The starting design is a 125-residue nanobody whose CDR3 loop lies along a strand of its target, a RelE/ParE family toxin from a type II toxin-antitoxin system. Every structure and outcome here is computed, with no binding measurements behind it.

Target: MPNFCVEFYETPQGTFPAEEFIDEQDSKMQAKLYRLIELLEIKGSELREPYSKALRDGIFELRAQQGGDRARVLYFFVVGRRVILTNGFIKKTPKTPLSEIETARRARDAFMQNEVK

Starting nanobody: QVQLQESGGGTVQPGGSLKLSCSAAPEIVSRIRNMGWFRQAPGQEREFVAGIFFKNDLTYYADSVKGRFTISRDNAMNAVYLQMNSVKAEDTAVYYCAASRGVRVLTRLEDVNYWGQGTQVTVSS

Predicted complex (target, then binder):
């Protein structure tokens, strides 16, 4: 099976929100998140619960837990077996907040405009 | 416009040593997460040699060069180096610096986002 290439989304300001989120976590959570990214590279669209969940509008979430914290990193697929990680957060509610999903959708829209000129 | 610049190629005798260098242009440095080296011998496909993951300086190698080649990085210079020791005739190739925006190891040609122009290494007795 061909592997996927996983990348961090870069904002128009030159920042990388998903990477920054991961960097803010403790070492155990970072290790879990990078292990999930490895699984995403291998499995791509076949990655399923408990590691990933489809949300809406083509946005997906990687799911990690360390201690009492439930970390989420949102992502979308791009043609050519590419995956773009958009943003991350600690989940405090049963459902992923709509504001985080909308952030990922805006990142996808901006990313797609830069891919096509 | 050259986004990766190699240097250090040349002729070396079997068993000898050679050090290759590669620097990344300032405009791509913030996007790169992996750098490494691929090589291509005449009549063969370009193959992975060595790579380094920027987050934690994890190094990784093709089996054919393990124990003989060492990849390293200079964060201040945005450069990577390939120290080639105990070289063999089979190491003769054009060596290409490669860089990727991917968050994981760089071992496949299709994952390379930036290529250098290549530098010739010739091992001759």

Numbering runs sequentially along each chain, not by an antibody scheme. In CDR3, V103 makes a backbone hydrogen bond with target V6 and rests against V6, E7 and F8, while the binder's R108 and D111 meet target N3 and C5. Salt bridges surround them, linking binder to target: R31 to E10, R33 to E19, K55 to D23, R101 to E7, and R104 to E38 and E41. Each step modifies the incumbent, the best design so far.

Which way does binding move with R31L, R101E and V103L? Sharply downward, by prediction. The variant has no reliable pose, so its contacts are unknown. Losing the arginines that pair with target E10 and E7 is a plausible cause, especially with an acid now placed near E7.

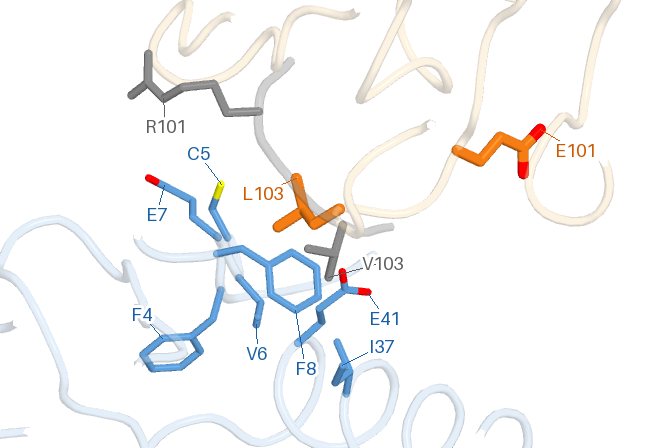
V103L and R101E near target V6, E7 and F8, with old side chains gray, new ones orange and target residues blue. Here and below, any dashes link polar atoms that lie close in one sampled model; a bond that most other predictions lack is treated as absent in the text.

How would R33Y, R101K and D111Y change the interaction? They are predicted to weaken it greatly, and again no trustworthy pose emerges. Lysine keeps the charge at 101, but tyrosine cannot reproduce R33's salt bridge to target E19, and a ring at 111 may crowd target C5.

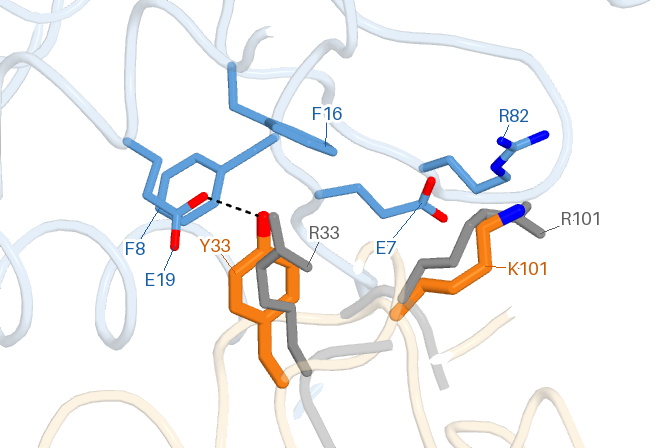
R33Y and R101K near target E7, F8 and E19.

Can you order R33G, R101W and G102V without worrying about losing binding? No, expect a steep drop. The variant cannot be placed with confidence. It lacks the charges that meet target E19 and E7, and valine may restrict the loop where G102 skims the target strand.

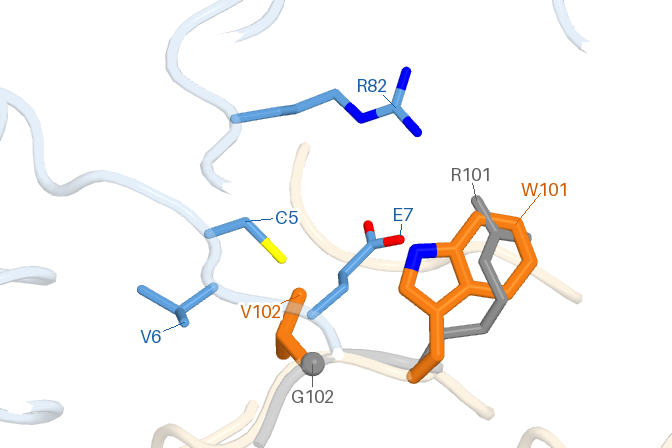
R101W and G102V laid onto the earlier design's pose, beside target C5, V6 and E7.

In which direction do V103I and R104H take binding? Predicted binding improves, and this becomes the incumbent. I103 keeps the backbone bond to target V6 and trades packing on E7 for I37, suggesting that its extra carbon reaches a hydrophobic surface. H104 gives up arginine's salt bridges but hydrogen-bonds to target E41. Either substitution could be responsible.

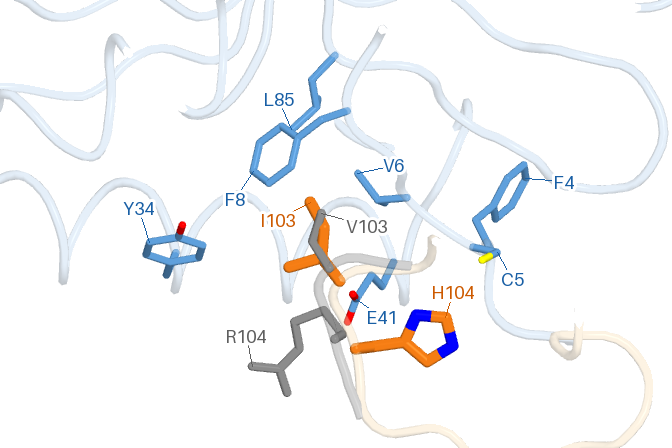
V103I and R104H among target V6, F8, Y34 and E41.

What would S30G, R108K and D111A do to the interaction? They would weaken it, the prediction says. Position 30 only grazes target F16 either way. K108 loses arginine's packing and hydrogen bond at target N3, and A111 lets go of target C5, so the shorter side chains probably loosen this end of the interface.

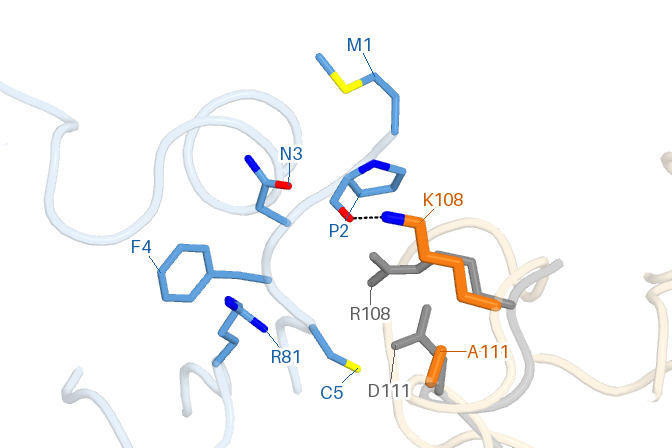
R108K and D111A beside target P2, N3 and C5.

Are R33H, I103L and E110D safe to order? No, computed binding falls a long way. H33 swaps the salt bridge with target E19 for packing on F8. L103 keeps isoleucine's partners, and position 110 stays out of contact. Elsewhere, S30 settles against target F16, but H104 loses a hydrogen bond to target E41 and D111 leaves target C5. The new packing seems poor compensation.

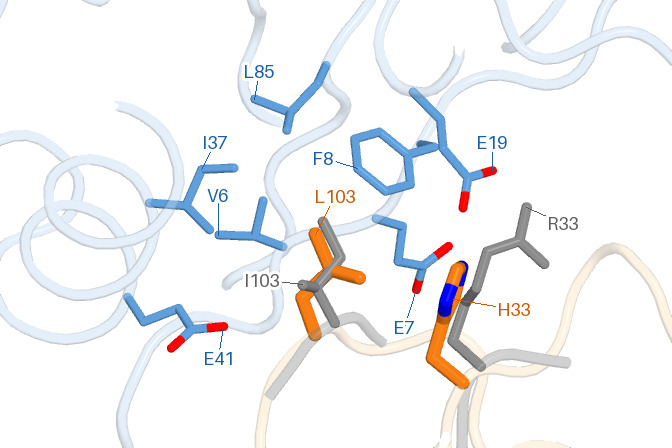
I103L and R33H near target V6, F8, E19 and I37.

Does binding rise or fall with R31Y, I103G and R108N? It is predicted to fall heavily, leaving no dependable pose to inspect. Glycine removes the side chain that sits against target V6, F8 and I37, a likely cost on top of losing the arginines that reach target E10 and N3.

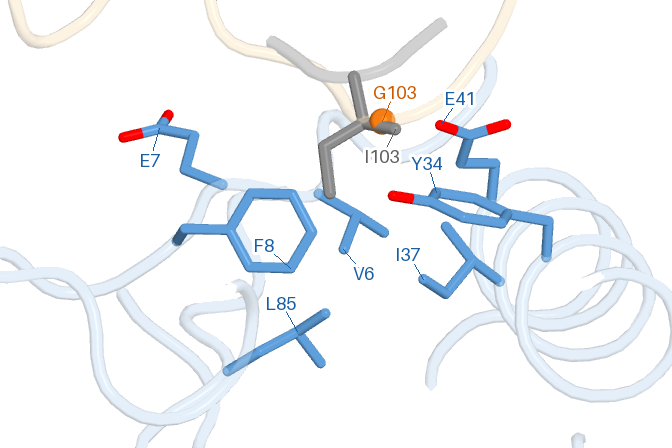
I103G amid target V6, F8 and I37.

How would R101K, H104M and V105E alter the interaction? They are predicted to strengthen it, and all are carried forward. M104 replaces hydrogen bonding to target E41 with packing along I37, E38 and E41, a helix face that may suit a flexible, nonpolar chain. K101 still touches target E7 without the salt bridge, and the close approach to the target's like-charged R82 is gone. E105 makes no lasting contact, while R108 gains a hydrogen bond to the backbone of target P2. No substitution can claim the gain alone.

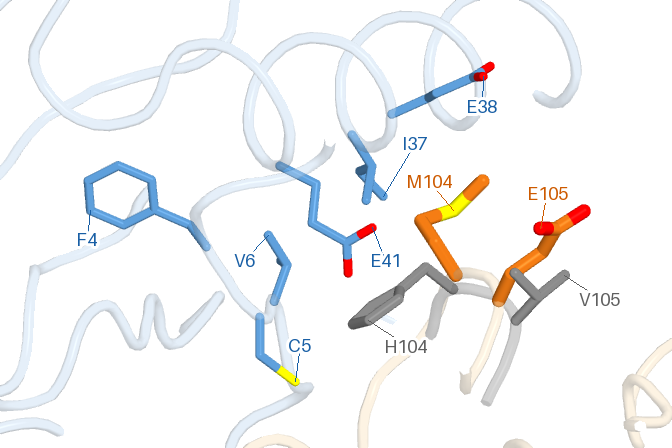
H104M and V105E with target I37, E38 and E41.

Can K101Y, M104H and D111M go in without costing binding? No, modelled binding drops. Y101 and M111 still lie against target E7 and C5. H104 recovers a hydrogen bond to target E41 and touches V6 instead of E38. K55 gains a salt bridge to target E19, but I103 loses target Y34. These mixed changes offer no clear explanation.

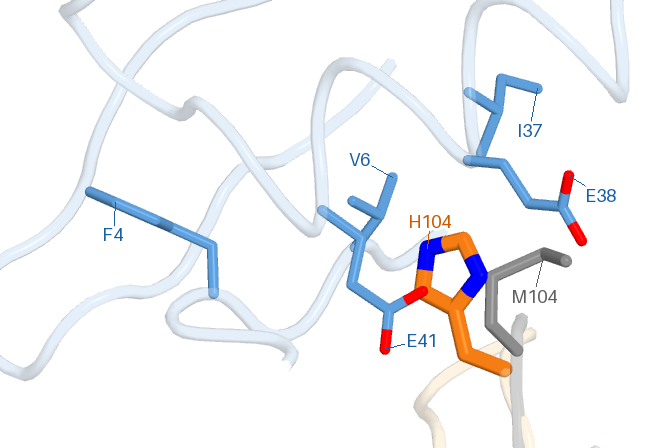
M104H beside target V6, I37, E38 and E41.

Where does binding go with S30R, F53R and D57G? Upward, by prediction, making this the new incumbent. Where serine only brushed target F16, R30 lies against the ring and forms a salt bridge with target E10. R53 scarcely reaches target Y34, position 57 stays clear, and I103 adds contact with target L85. Arginine's length and charge make R30 the likeliest contributor, though it is not tested alone.

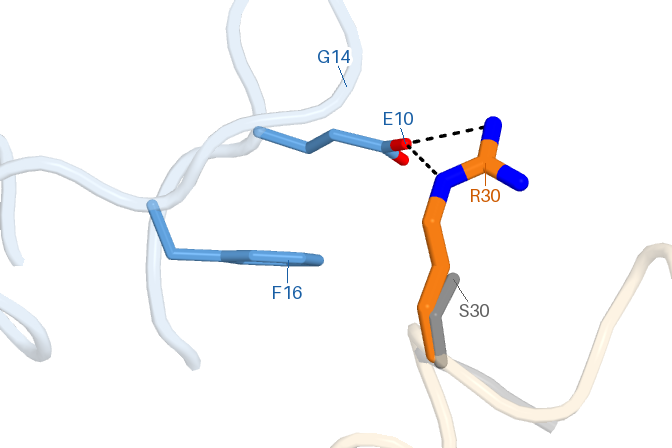
S30R beside target E10, G14 and F16.

What effect would S100E, D111E and N113Y have on the interaction? A large weakening is predicted. E100 still only grazes target C5, E111 still rests on it, and Y113 loses a faint touch on target E7. I103 also slips off target L85. Such small changes do not account for so large a loss.

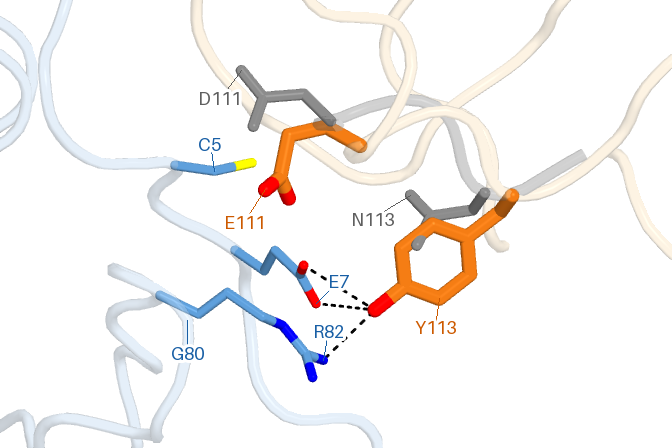
D111E and N113Y near target C5, E7 and R82.

Could you order E105N and R108K and keep binding? Yes, it is expected to hold about steady, so the incumbent stays. Position 105 remains out of contact. K108 leaves target N3 but finds M1 and the backbone of P2, perhaps a fair exchange, and one it did not make alongside S30G and D111A. K55 gains a salt bridge to target E19 as I103 loses target L85.

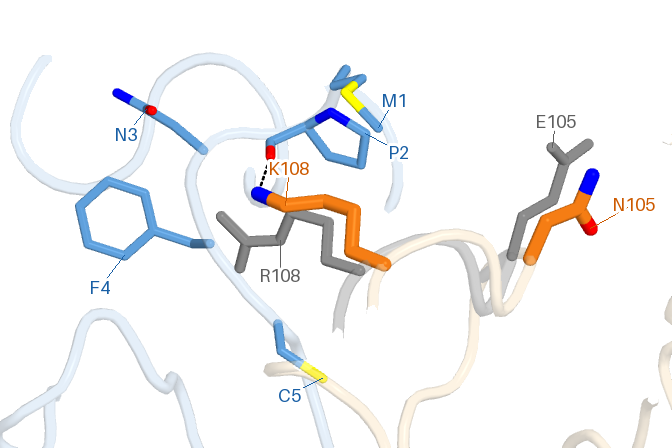
R108K and E105N with target M1, P2 and N3.

Which way do R30K, R33L and R108S push binding? Predicted binding deteriorates badly. K30 keeps target E10 and F16 and adds a hydrogen bond to the G14 backbone, so suspicion falls elsewhere. L33 trades the salt bridge with target E19 for packing on F8, and S108 loses target N3. K55 picks up target E19 but gives up Y34.

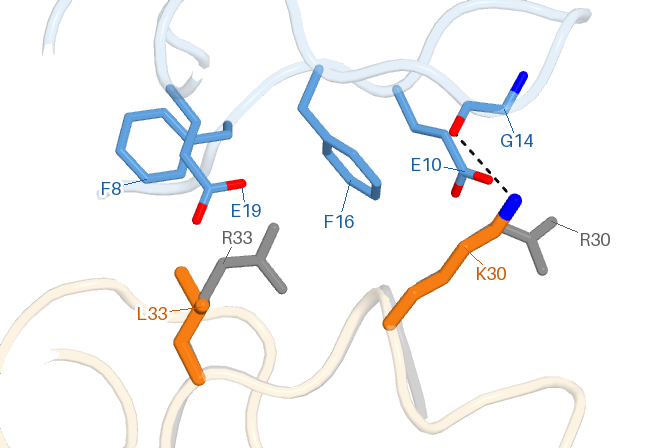
R30K and R33L near target F8, E10, F16 and E19.

How would the interaction respond to R30K, R33G and G102A? It is computed to weaken. K30 reaches target G14 and F16, this time without the E10 salt bridge, and G33 offers nothing to target E19. A102 makes only glancing contact, while R108 ends up near the target's positive R81. Poorer charge pairing is a reasonable reading.

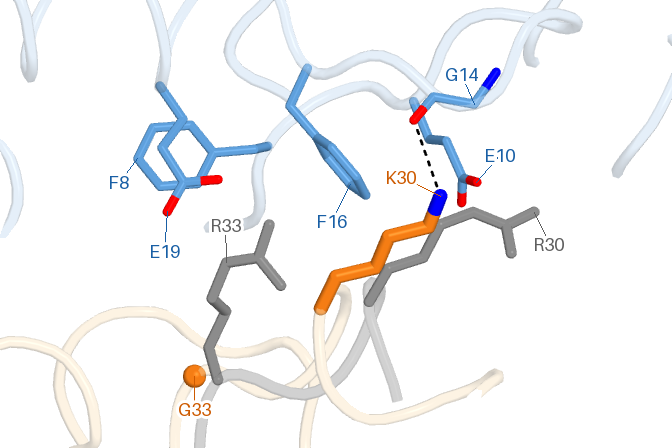
R30K and R33G near target E10, G14, F16 and E19.

Is binding safe with K55G, S100E and I103L? No, a steep decline is predicted. G55 loses the salt bridge to target D23 and the packing on Y34, and E100 has no stable partner. L103 keeps the backbone bond but no longer covers target E7, Y34 or L85, and M104 loses target I37. Leucine matches isoleucine in size, so branching may matter here.

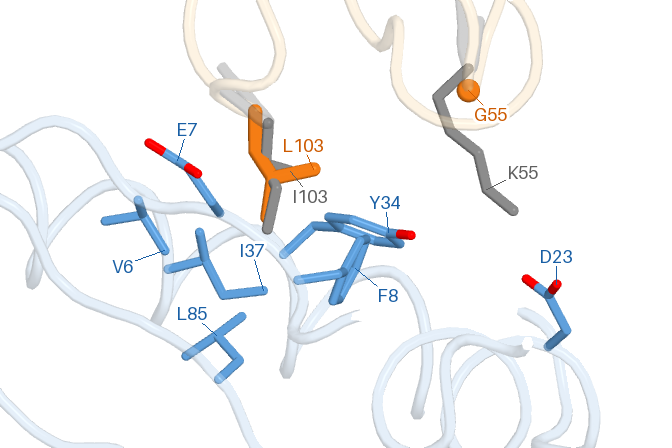
I103L and K55G with target V6, D23, Y34 and L85.

How would R33L, I103W and D111Y affect the interaction? They would weaken it severely in the prediction, and the pose shifts. W103 holds the backbone bond but leaves target F8 and L85, lying against Y34, I37 and E38 as though too bulky for isoleucine's place. L33 again exchanges target E19 for F8, and Y111 leaves target C5. Although K55 reaches target E19, R30 loses its salt bridge to target E10.

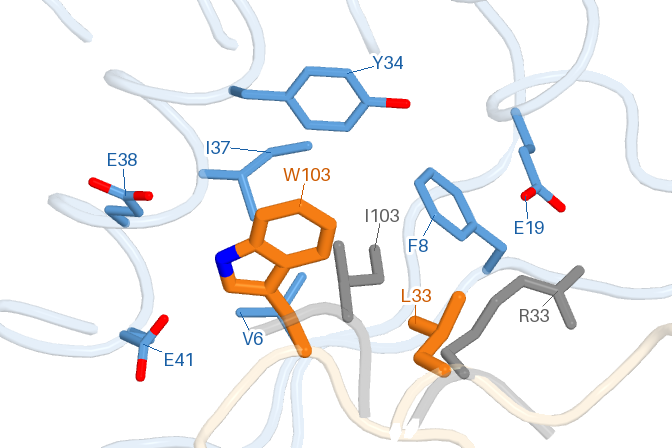
I103W and R33L among target F8, E19, Y34 and I37.

In which direction does binding shift with R30L, R31Y and G102L? Far downward, as modelled. Neither L30 nor Y31 can form a salt bridge with target E10, though Y31 still touches it. L102 presses on target C5 and may displace the loop, since I103, R108 and D111 lose their packing on target L85, N3 and C5 respectively.

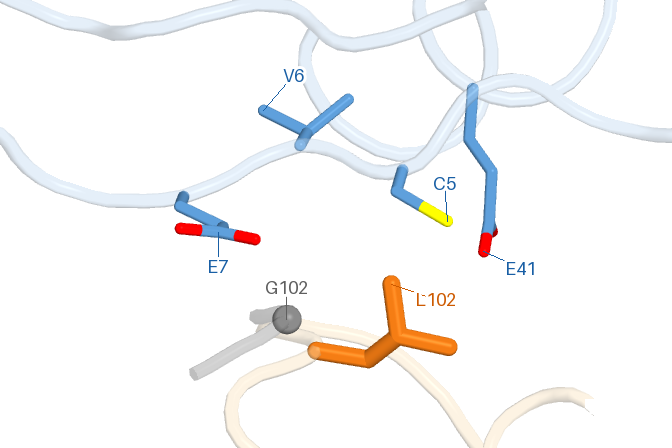
G102L beside target C5, V6 and E7.

The best design overall carries S30R, F53R, D57G, R101K, V103I, R104M and V105E. It is predicted to bind far better than the start, with a confidently modelled interface.

Final nanobody: QVQLQESGGGTVQPGGSLKLSCSAAPEIVRRIRNMGWFRQAPGQEREFVAGIRFKNGLTYYADSVKGRFTISRDNAMNAVYLQMNSVKAEDTAVYYCAASKGIMELTRLEDVNYWGQGTQVTVSS

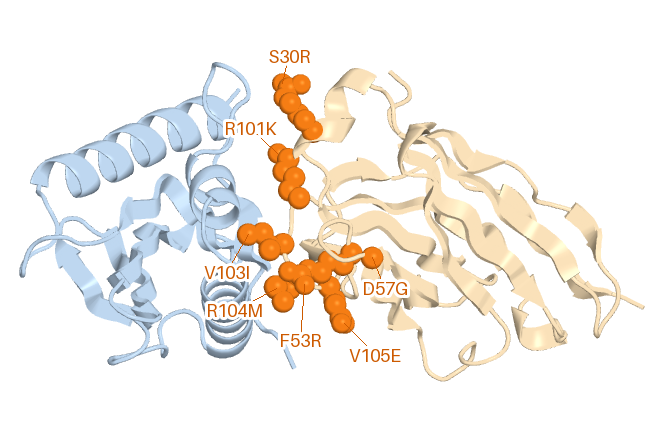
The whole final complex, with the target pale blue, the binder pale orange and side chains that differ from the start as orange spheres.

The predictions favor a hydrophobic center ringed by positive charge, though every lesson comes from grouped substitutions. At the center, isoleucine at 103 bonds to the backbone of target V6 and fits among F8, Y34, I37 and L85, while methionine at 104 lies along the target helix. Around them, the preferred binder has arginines at 30 and 31 for target E10, arginine at 33 for E19, and lysines at 55 and 101 for D23 and E7. A long basic side chain at 108 and aspartate at 111 hold the target's N-terminal stretch.

The same predictions argue against trading the CDR1 arginines for uncharged residues, enlarging the binder's G102, replacing its D111, or putting glycine, tryptophan or even leucine at 103.